The target is an ArnR1-like winged helix-turn-helix domain-containing protein from Candidatus Marsarchaeota, and the sequence used may be a single domain of it. The site is a mostly helical surface, and the binder is an antibody Fv.

Target sequence: MRDSVLSKLLTTHTTKRYRRSLLEIRMSILQAVYEGAELPTQIMFKANLSWNALQEHLSYLMYLGLVDEKNVRGHKRYTITERALRVLAVYDDLTREILGVDEKNRLL

Starting Fv sequence: VH: EVQLVESGGGLVQPGGSLRLSCAASGYSISSNWIHWVRQAPGKGLEWIGGIDPSDGDTIFSPKFKGRFTISADTSKNTAYLQMNSLRAEDTAVYYCARSTVVQPFAYWGQGTLVTVSS VL: DIQMTQSPSSLSASVGDRVTITCRASSSVSRLFLHWYQQKPGKAPKLLIYSSDKLQSGVPSRFSGSRSGTDFTLTISSLQPEDFATYYCQQSKTGYTFGQGTKVEIK

Structure prediction before any mutation:
């Protein structure tokens, strides 16, 4: 039941909303990793991305110095960098100014 | 389990010097910044400075530049606070703390007392 | 440096009371860079809340944080005996600056 409701919300959201911009996608990845999603499957779920899309974005985010990759017991894990935390802070302030939402954590 | 243990506190005369140690276990200190925070008796918390043990880069509160230095020895998994020209107002409990990118000072040692008195 | 001012400096409260502590920065601080610590006598501080409203692991849900305008607040919804302590806010945007602390005492 909970998964069915979530599926409907995601479908409705996609149908009613436009495709996410490159910025929105990459910020959602940073937000997911900031919130503790270390494994690719966790990041995929939180950022609503396919495996291939995630891999391309992660490669670019690592190139920019926004995400670090580590091998832990044969599994790749991702962490946010200091630079990315500052990017998240700027984005959070911007979206709060434009959307006027203090209690809704669109980024967080 | 991540643990930090301060040592080297004690009684010292004004004008003296003292080196505090922050021994880490459960992780490599080269992975995160280590900070020193002090608390005078009955007073609040005061950040002194920190070090990135991986490259030796340091930052200091403007109040403490010049008298205190911070170093680290990654082979001993230990950070150090060197305090010189000590004064009575430097009497405090000295803590070390480990920051992560998201959670500043998520891990603290138990503190070590420094008393500067004649 | 960014200065952090807490209010009140101390308060007396009873078990079960709702307690609110306020922290204000001298210049703008993103909510991602504002944190709260609890310190009991003779103990090291303990991180309670990071990024203004995120609970550290193991922290009871009666603790919450929020931002309103230029003020950050820590709220304890129903004070428990173990919550009598001193609370500090801290900014991490430029260096690290603690508020002067708020002592919560039993009435």
């Amino acid at each position: 039941m909970r998964d069915s409701v979530l599926s409907k919300l995601l479908t409705t959201h996609t149908t009613k909303r436009y495709r996410r911009s490159l910025l929105e996608i990459r910020m959602s990845i940073l937000q997911a990793v900031y919130e503790g999603a270390e494994l690719p499957t966790q990041i995929m779920f939180k950022a609503n991305l396919s495996w291939n899309a995630l891999q391309e974005h992660l490669s670019y985010l690592m190139y920019l110095g926004l995400v670090d990759e580590k091998n832990v017991r044969g599994h790749k894990r991702y962490t946010i960098t200091e630079r990315a935390l500052r990017v998240l802070a700027v984005y959070d302030d911007l979206t709060r100014e434009i959307l006027g939402v203090d209690e809704k954590n669109r980024l967080l | 389990e991540v643990q930090l243990v301060e040592s080297g506190g004690g009684l010292v005369q004004p004008g003296g010097s003292l080196r505090l140690s922050c021994a880490a276990s459960g992780y490599s200190i080269s992975s995160n910044w280590i900070h020193w925070v002090r608390q005078a008796p009955g007073k609040g918390l005061e950040w002194i400075g920190g070090i990135d043990p991986s490259d030796g880069d340091t930052i200091f509160s403007p109040k403490f530049k010049g008298r205190f230095t911070i170093s680290a020895d990654t082979s001993k998994n230990t950070a150090y606070l060197q305090m010189n020209s000590l004064r009575a107002e430097d009497t405090a409990v000295y803590y070390c703390a480990r920051s992560t990118v998201v959670q500043p000072f998520a891990y603290w040692g138990q503190g070590t007392l420094v008393t500067v008195s004649s | 440096d960014i200065q952090m001012t807490q209010s009140p400096s101390s308060l007396s409260a009873s078990v079960g009371d709702r307690v609110t502590i306020t922290c204000r920065a001298s210049s703008s601080v993103s909510r991602l860079f504002l944190h709260w610590y609890q310190q009991k006598p003779g103990k090291a501080p303990k991180l309670l809340i990071y990024s203004s409203d995120k609970l550290q692991s193991g922290v009871p849900s009666r603790f919450s944080g929020s931002r309103s305008g230029t003020d950050f607040t820590l709220t304890i919804s129903s004070l428990q005996p173990e919550d009598f302590a001193t609370y500090y806010c801290q900014q991490s945007k430029t260096g690290y600056t603690f508020g002067q602390g708020t002592k919560v005492e039993i009435k």

On the target, the site combines the nonpolar I80, L85, L88 and A89, the aromatic Y34, the polar Q31 and T81, the acidic E35, E82, D92 and D93, and the basic R96. Residues are numbered sequentially along each chain, not by an antibody scheme. All structures and effects described here come from computation, and none has been measured in an experiment.

The first mutant changes S to N at light position 30, in CDR-L1, where serine only grazes target A89 and D93. It ranks higher than the starting design and becomes the current lead. Asparagine rests against target A89 and hydrogen bonds to its backbone, as well as to D92 and D93. The longer amide probably reaches partners that the short hydroxyl cannot.

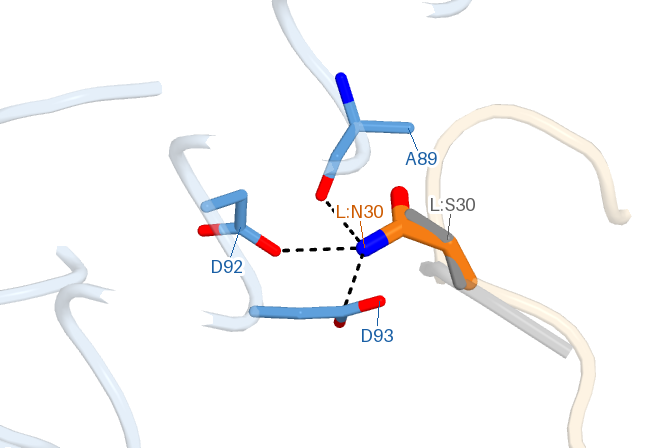
S to N at light position 30, with the old side chain in gray, the new one in orange and target A89, D92 and D93 in blue. Only one of the repeated predictions is pictured each time, with dashes for its possible hydrogen bonds; the text follows the consensus of the predictions, so the two can differ.

Three light substitutions follow together: R to K at position 31, L to Y at 32 and S to A at 51. The arginine forms a salt bridge with target D92, the leucine lies against Y34, L88, A89 and L108, and the serine hydrogen bonds to Y34. The predicted effect is positive, and all three are kept. Lysine preserves the salt bridge, though it sits near target K104, and alanine gives up the hydrogen bond. Tyrosine covers target Y34, L85, L88 and A89 and hydrogen bonds to Q31. A ring with a polar tip plausibly suits this patch, but its contribution is not isolated here.

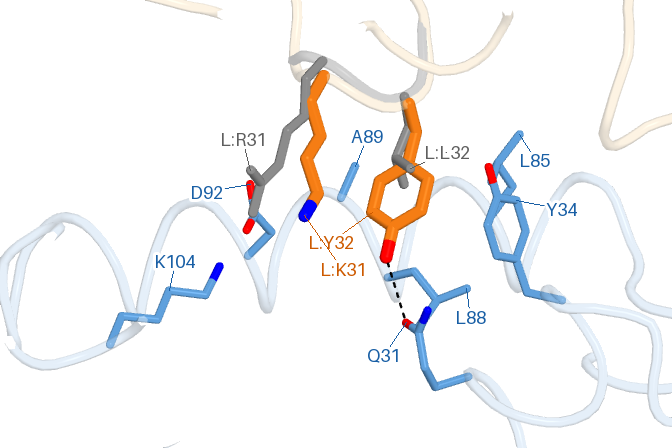
L to Y at light position 32 and R to K at 31, with target Q31, Y34, L85, L88, A89, D92 and K104.

The next mutant pairs Y to G at light position 32 with Y to N at light position 50. The first tyrosine spans the nonpolar patch, while the second, a framework residue, just brushes target Y34. The mutant ranks far lower, and no reliable binding geometry emerges. Stripping the side chain from light position 32 is a likely contributor.

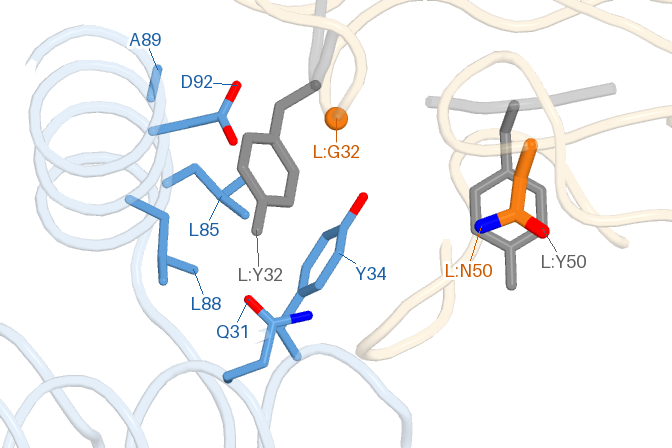
Y to G at light position 32 and Y to N at 50, with target Q31, Y34, L85, L88 and A89.

Y to R at light position 32 and F to A at 33 replace neighboring rings. Both touch target L85 and A89, and the phenylalanine also meets R86. The pair is predicted to be severely damaging. The Fv cannot be placed with confidence, perhaps because a charged side chain and a methyl group cover nonpolar surface poorly.

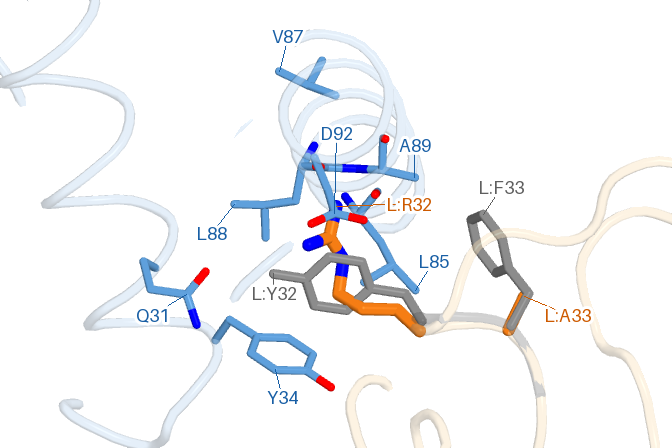
Y to R at light position 32 and F to A at 33, laid onto the earlier pose, with target Y34, L85, L88 and A89.

V to A at heavy position 102, in CDR-H3, comes with A to G at light position 51, in CDR-L2. The valine leans on target Y34, which the alanine scarcely reaches. This mutant is predicted to bind better and becomes the current lead. Heavy A102 still touches target Y34, and light Y50 now settles against it too. Light Y32 gains packing with target Q31, and light K54 moves from target Y34 to E35, while light F33 leaves target R86. Together, the smaller residues may let their neighbors fit more closely around target Y34.

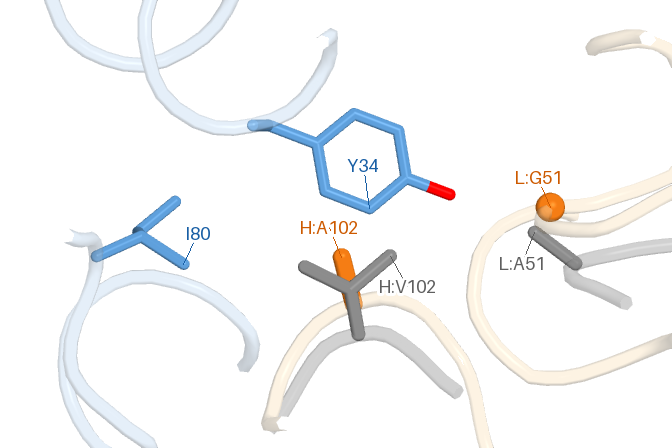
V to A at heavy position 102 and A to G at light position 51, with target Y34 and I80.

Another mutant combines V to F at heavy position 101 with K to Y at light position 31 and Y to Q at 32. The valine sits among target I80, T81, E82 and L85, the lysine pairs with D92, and the tyrosine links Q31 to the nonpolar patch. The result is a far poorer predicted binder with no dependable pose. Crowding, the removed charge and the missing ring could each contribute.

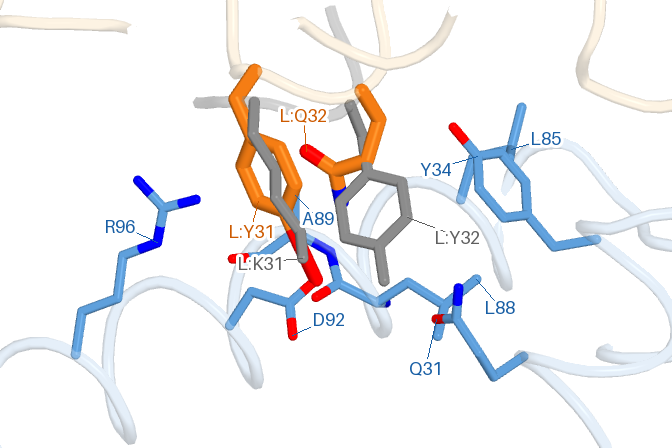
Y to Q at light position 32 and K to Y at 31, with target Q31, Y34, L85, D92 and R96.

Y to V at light position 32 is then made alone, replacing the ring that contacts target Q31, Y34, L85, L88 and A89. The mutant ranks lower. Valine retains target Y34, L85 and A89 but reaches neither Q31 nor L88, which suggests that it suits the nonpolar surface but is too short to span it.

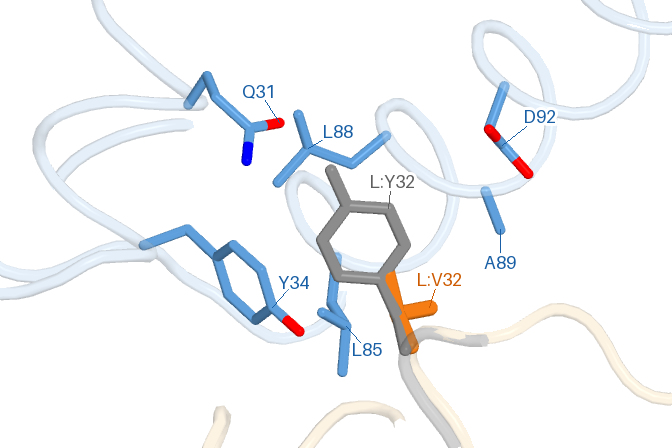
Y to V at light position 32, with target Q31, Y34, L85, L88 and A89.

Y to Q at light position 32, also alone, exchanges the same ring for a flexible amide. The predicted effect is strongly negative. Glutamine touches the same residues as valine, and light N30 also loses its hydrogen bonds to target A89 and D92. A polar group on nonpolar surface, together with this disturbance nearby, may explain the larger penalty.

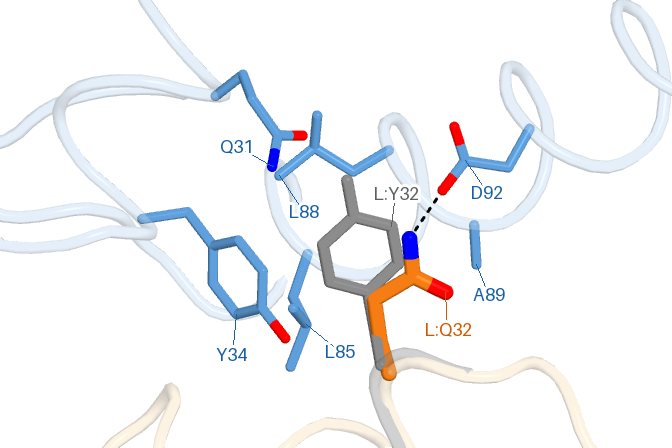
Y to Q at light position 32, with target Q31, Y34, L85, A89 and D92.

N to R at light position 30 is combined with Y to L at 32. The asparagine hydrogen bonds to target A89, D92 and D93, and the tyrosine to Q31. The mutant is predicted to bind much worse, and its placement is uncertain. Arginine complements the nearby acids in charge, but that apparently does not make up for replacing both the compact amide and the ring.

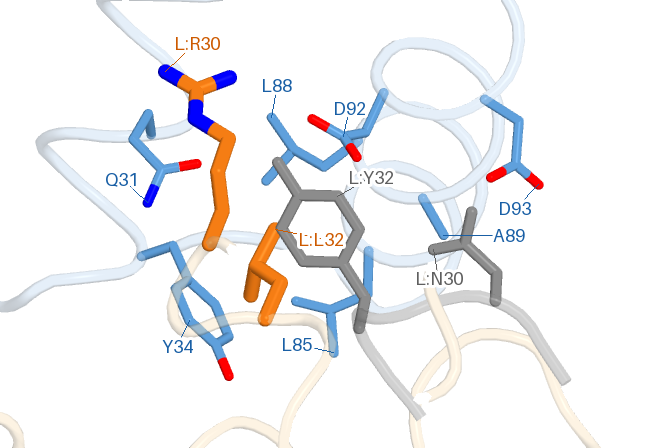
N to R at light position 30 and Y to L at 32, with target Q31, A89, D92 and D93.

A to G at heavy position 102 accompanies N to S at light position 30 and Y to F at 50. The alanine and tyrosine both touch target Y34, and the asparagine bonds to A89, D92 and D93. This combination ranks far lower. Phenylalanine stays on target Y34, but glycine leaves it, and serine touches A89 without the hydrogen bonds. Heavy V101 also loses target I80 and L85, and light K31 loses its salt bridge, so the cost seems spread over both chains.

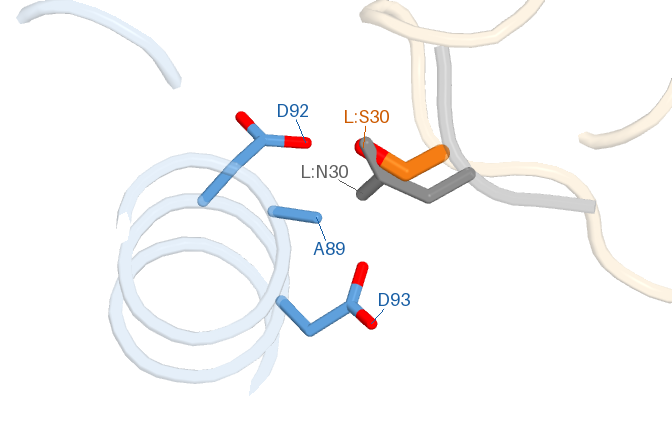
N to S at light position 30, with target A89, D92 and D93.

The substitutions A to V at heavy position 102, Y to M at light position 32 and Y to A at light position 50 all replace residues resting on target Y34. Their predicted effect is strongly negative. Methionine covers the nonpolar patch but misses target Q31, and light A50 makes no lasting contact. Heavy V102 touches target Y34 and I80, while heavy V101 loses I80. The added heavy-chain bulk seems not to compensate for the two rings.

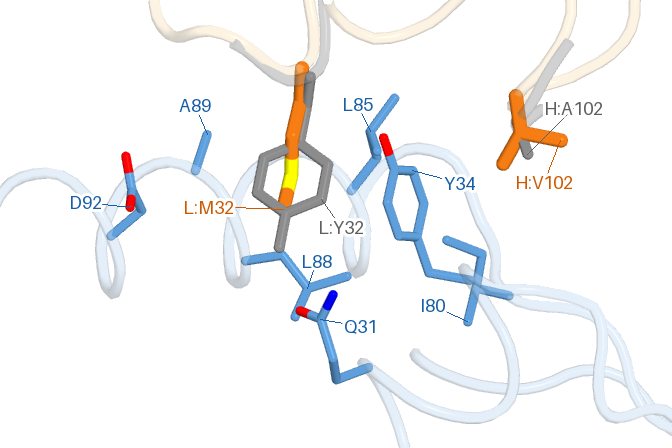
Y to M at light position 32 and A to V at heavy position 102, with target Q31, Y34, I80 and L85.

V to R at heavy position 101 and A to F at 102 are joined by F to Y at light position 33. In the current lead, the valine contacts target I80, T81, E82 and L85, the alanine Y34, and the phenylalanine L85 and A89. The set is predicted to be highly damaging. Light Y33 keeps the contacts of phenylalanine, but both heavy residues now meet only target E82, the arginine through a salt bridge. That ion pair is probably a poor exchange for the lost packing.

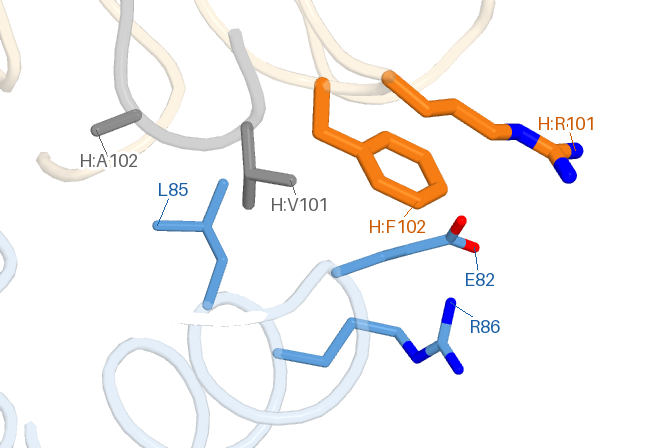
V to R at heavy position 101 and A to F at 102, with the old binder laid onto the new pose beside target E82, L85 and R86.

In the light chain, K to N at position 31, Y to H at 32 and K to Q at 54 come together. The lysines form salt bridges with target D92 and E35, respectively, and the tyrosine bonds to Q31. This is a much poorer predicted binder. Asparagine has no stable partner, glutamine touches target E35 without an ion pair, and histidine bonds to D92 instead of Q31. Light N30 and R67 also lose their bonds to target D92. Weaker charge complementarity is a plausible part of the cause.

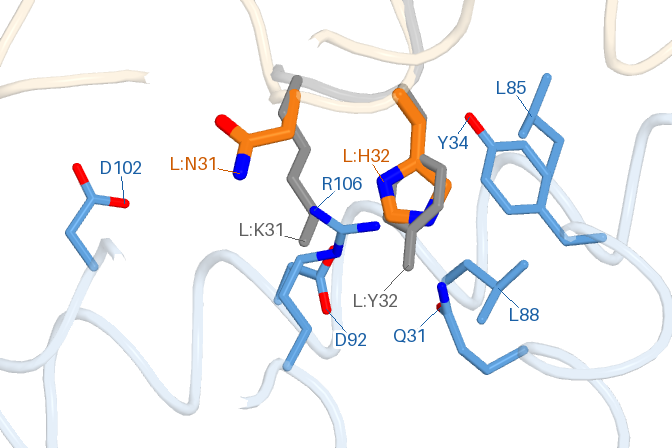
Y to H at light position 32 and K to N at 31, with target Q31, Y34, L85, L88 and D92.

Y to L at light position 32 and G to S at 51 restore two starting residues, replacing the ring beside target Q31 and a glycine that skims Y34. The mutant ranks far lower. Leucine covers the nonpolar patch without reaching target Q31, and serine again hydrogen bonds to Y34. The pose shifts, drawing heavy V101 off target E82, light Y50 off target Y34 and light K54 off target E35. These losses probably outweigh the recovered bond.

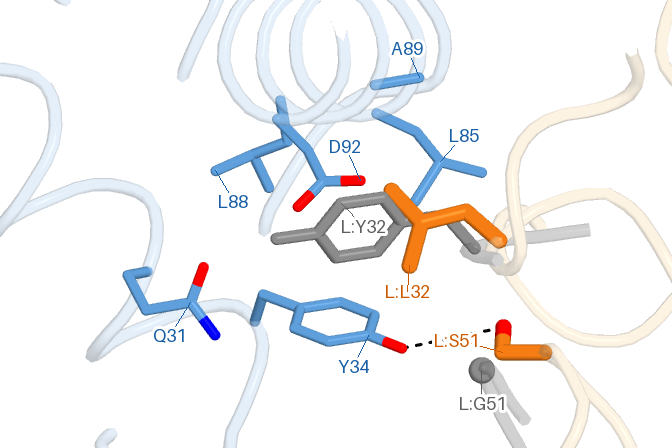
Y to L at light position 32 and G to S at 51, with target Q31, Y34, L85, L88 and A89.

G to V at light position 51, made alone, puts a branched side chain where glycine has only faint contact with target Y34. The mutant is predicted to bind far worse. Valine does press against target Y34, but light K31 loses its salt bridge to target D92, and light Y32 loses its packing against target Q31. Bulk here may act as a wedge that unseats CDR-L1.

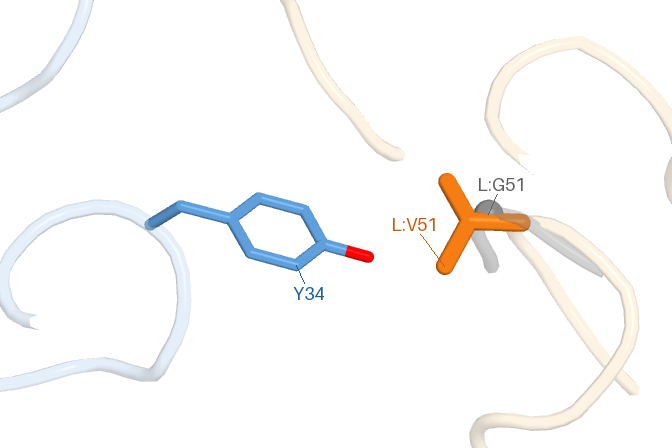
G to V at light position 51, with target Y34.

Y to E at light position 32 and Y to H at 50 replace the ring on the nonpolar patch and the framework ring against target Y34. The pair is predicted to be very damaging. Glutamate touches target Y34, L85 and A89 but lies near D92, where repulsion is likely, and histidine finds no consistent contact. Light N30 loses its bond to target D92, and light K54 its salt bridge to target E35.

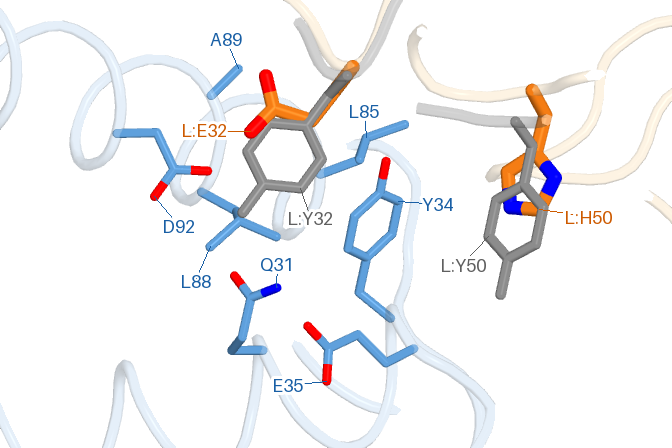
Y to E at light position 32 and Y to H at 50, with target Y34, E35, L85, A89 and D92.

The best design overall is therefore the current lead, carrying heavy A102 and light N30, K31, Y32 and G51. It ranks far higher than the starting Fv, and its interface is modelled with confidence.

Final Fv sequence: VH: EVQLVESGGGLVQPGGSLRLSCAASGYSISSNWIHWVRQAPGKGLEWIGGIDPSDGDTIFSPKFKGRFTISADTSKNTAYLQMNSLRAEDTAVYYCARSTVAQPFAYWGQGTLVTVSS VL: DIQMTQSPSSLSASVGDRVTITCRASSSVNKYFLHWYQQKPGKAPKLLIYGSDKLQSGVPSRFSGSRSGTDFTLTISSLQPEDFATYYCQQSKTGYTFGQGTKVEIK

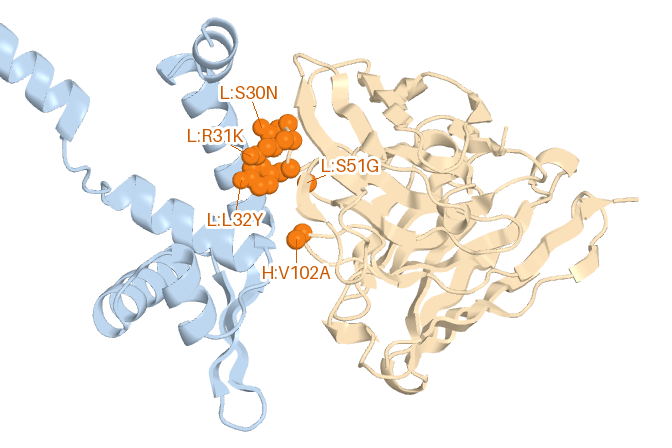
The whole final complex, with the target in pale blue, the binder in pale orange and the side chains that differ from the start as orange spheres.

Against this target, the predictions favor an interface centered on CDR-L1. The clearest preferences are tyrosine at light position 32, which spans the nonpolar patch and reaches target Q31, and asparagine at light position 30, which hydrogen bonds to target A89, D92 and D93. Light position 51 favors minimal bulk, with glycine well ahead of valine.

Other preferences rest on combined substitutions and are less certain. They include positive charges at light positions 31 and 54, facing target D92 and E35, aromatic rings at light positions 33 and 50, and small nonpolar side chains at heavy positions 101 and 102. The predictions argue against short or charged replacements for light Y32, against glutamine there, and against bulk at light position 51 or at heavy positions 101 and 102, where a new local contact can cost established ones.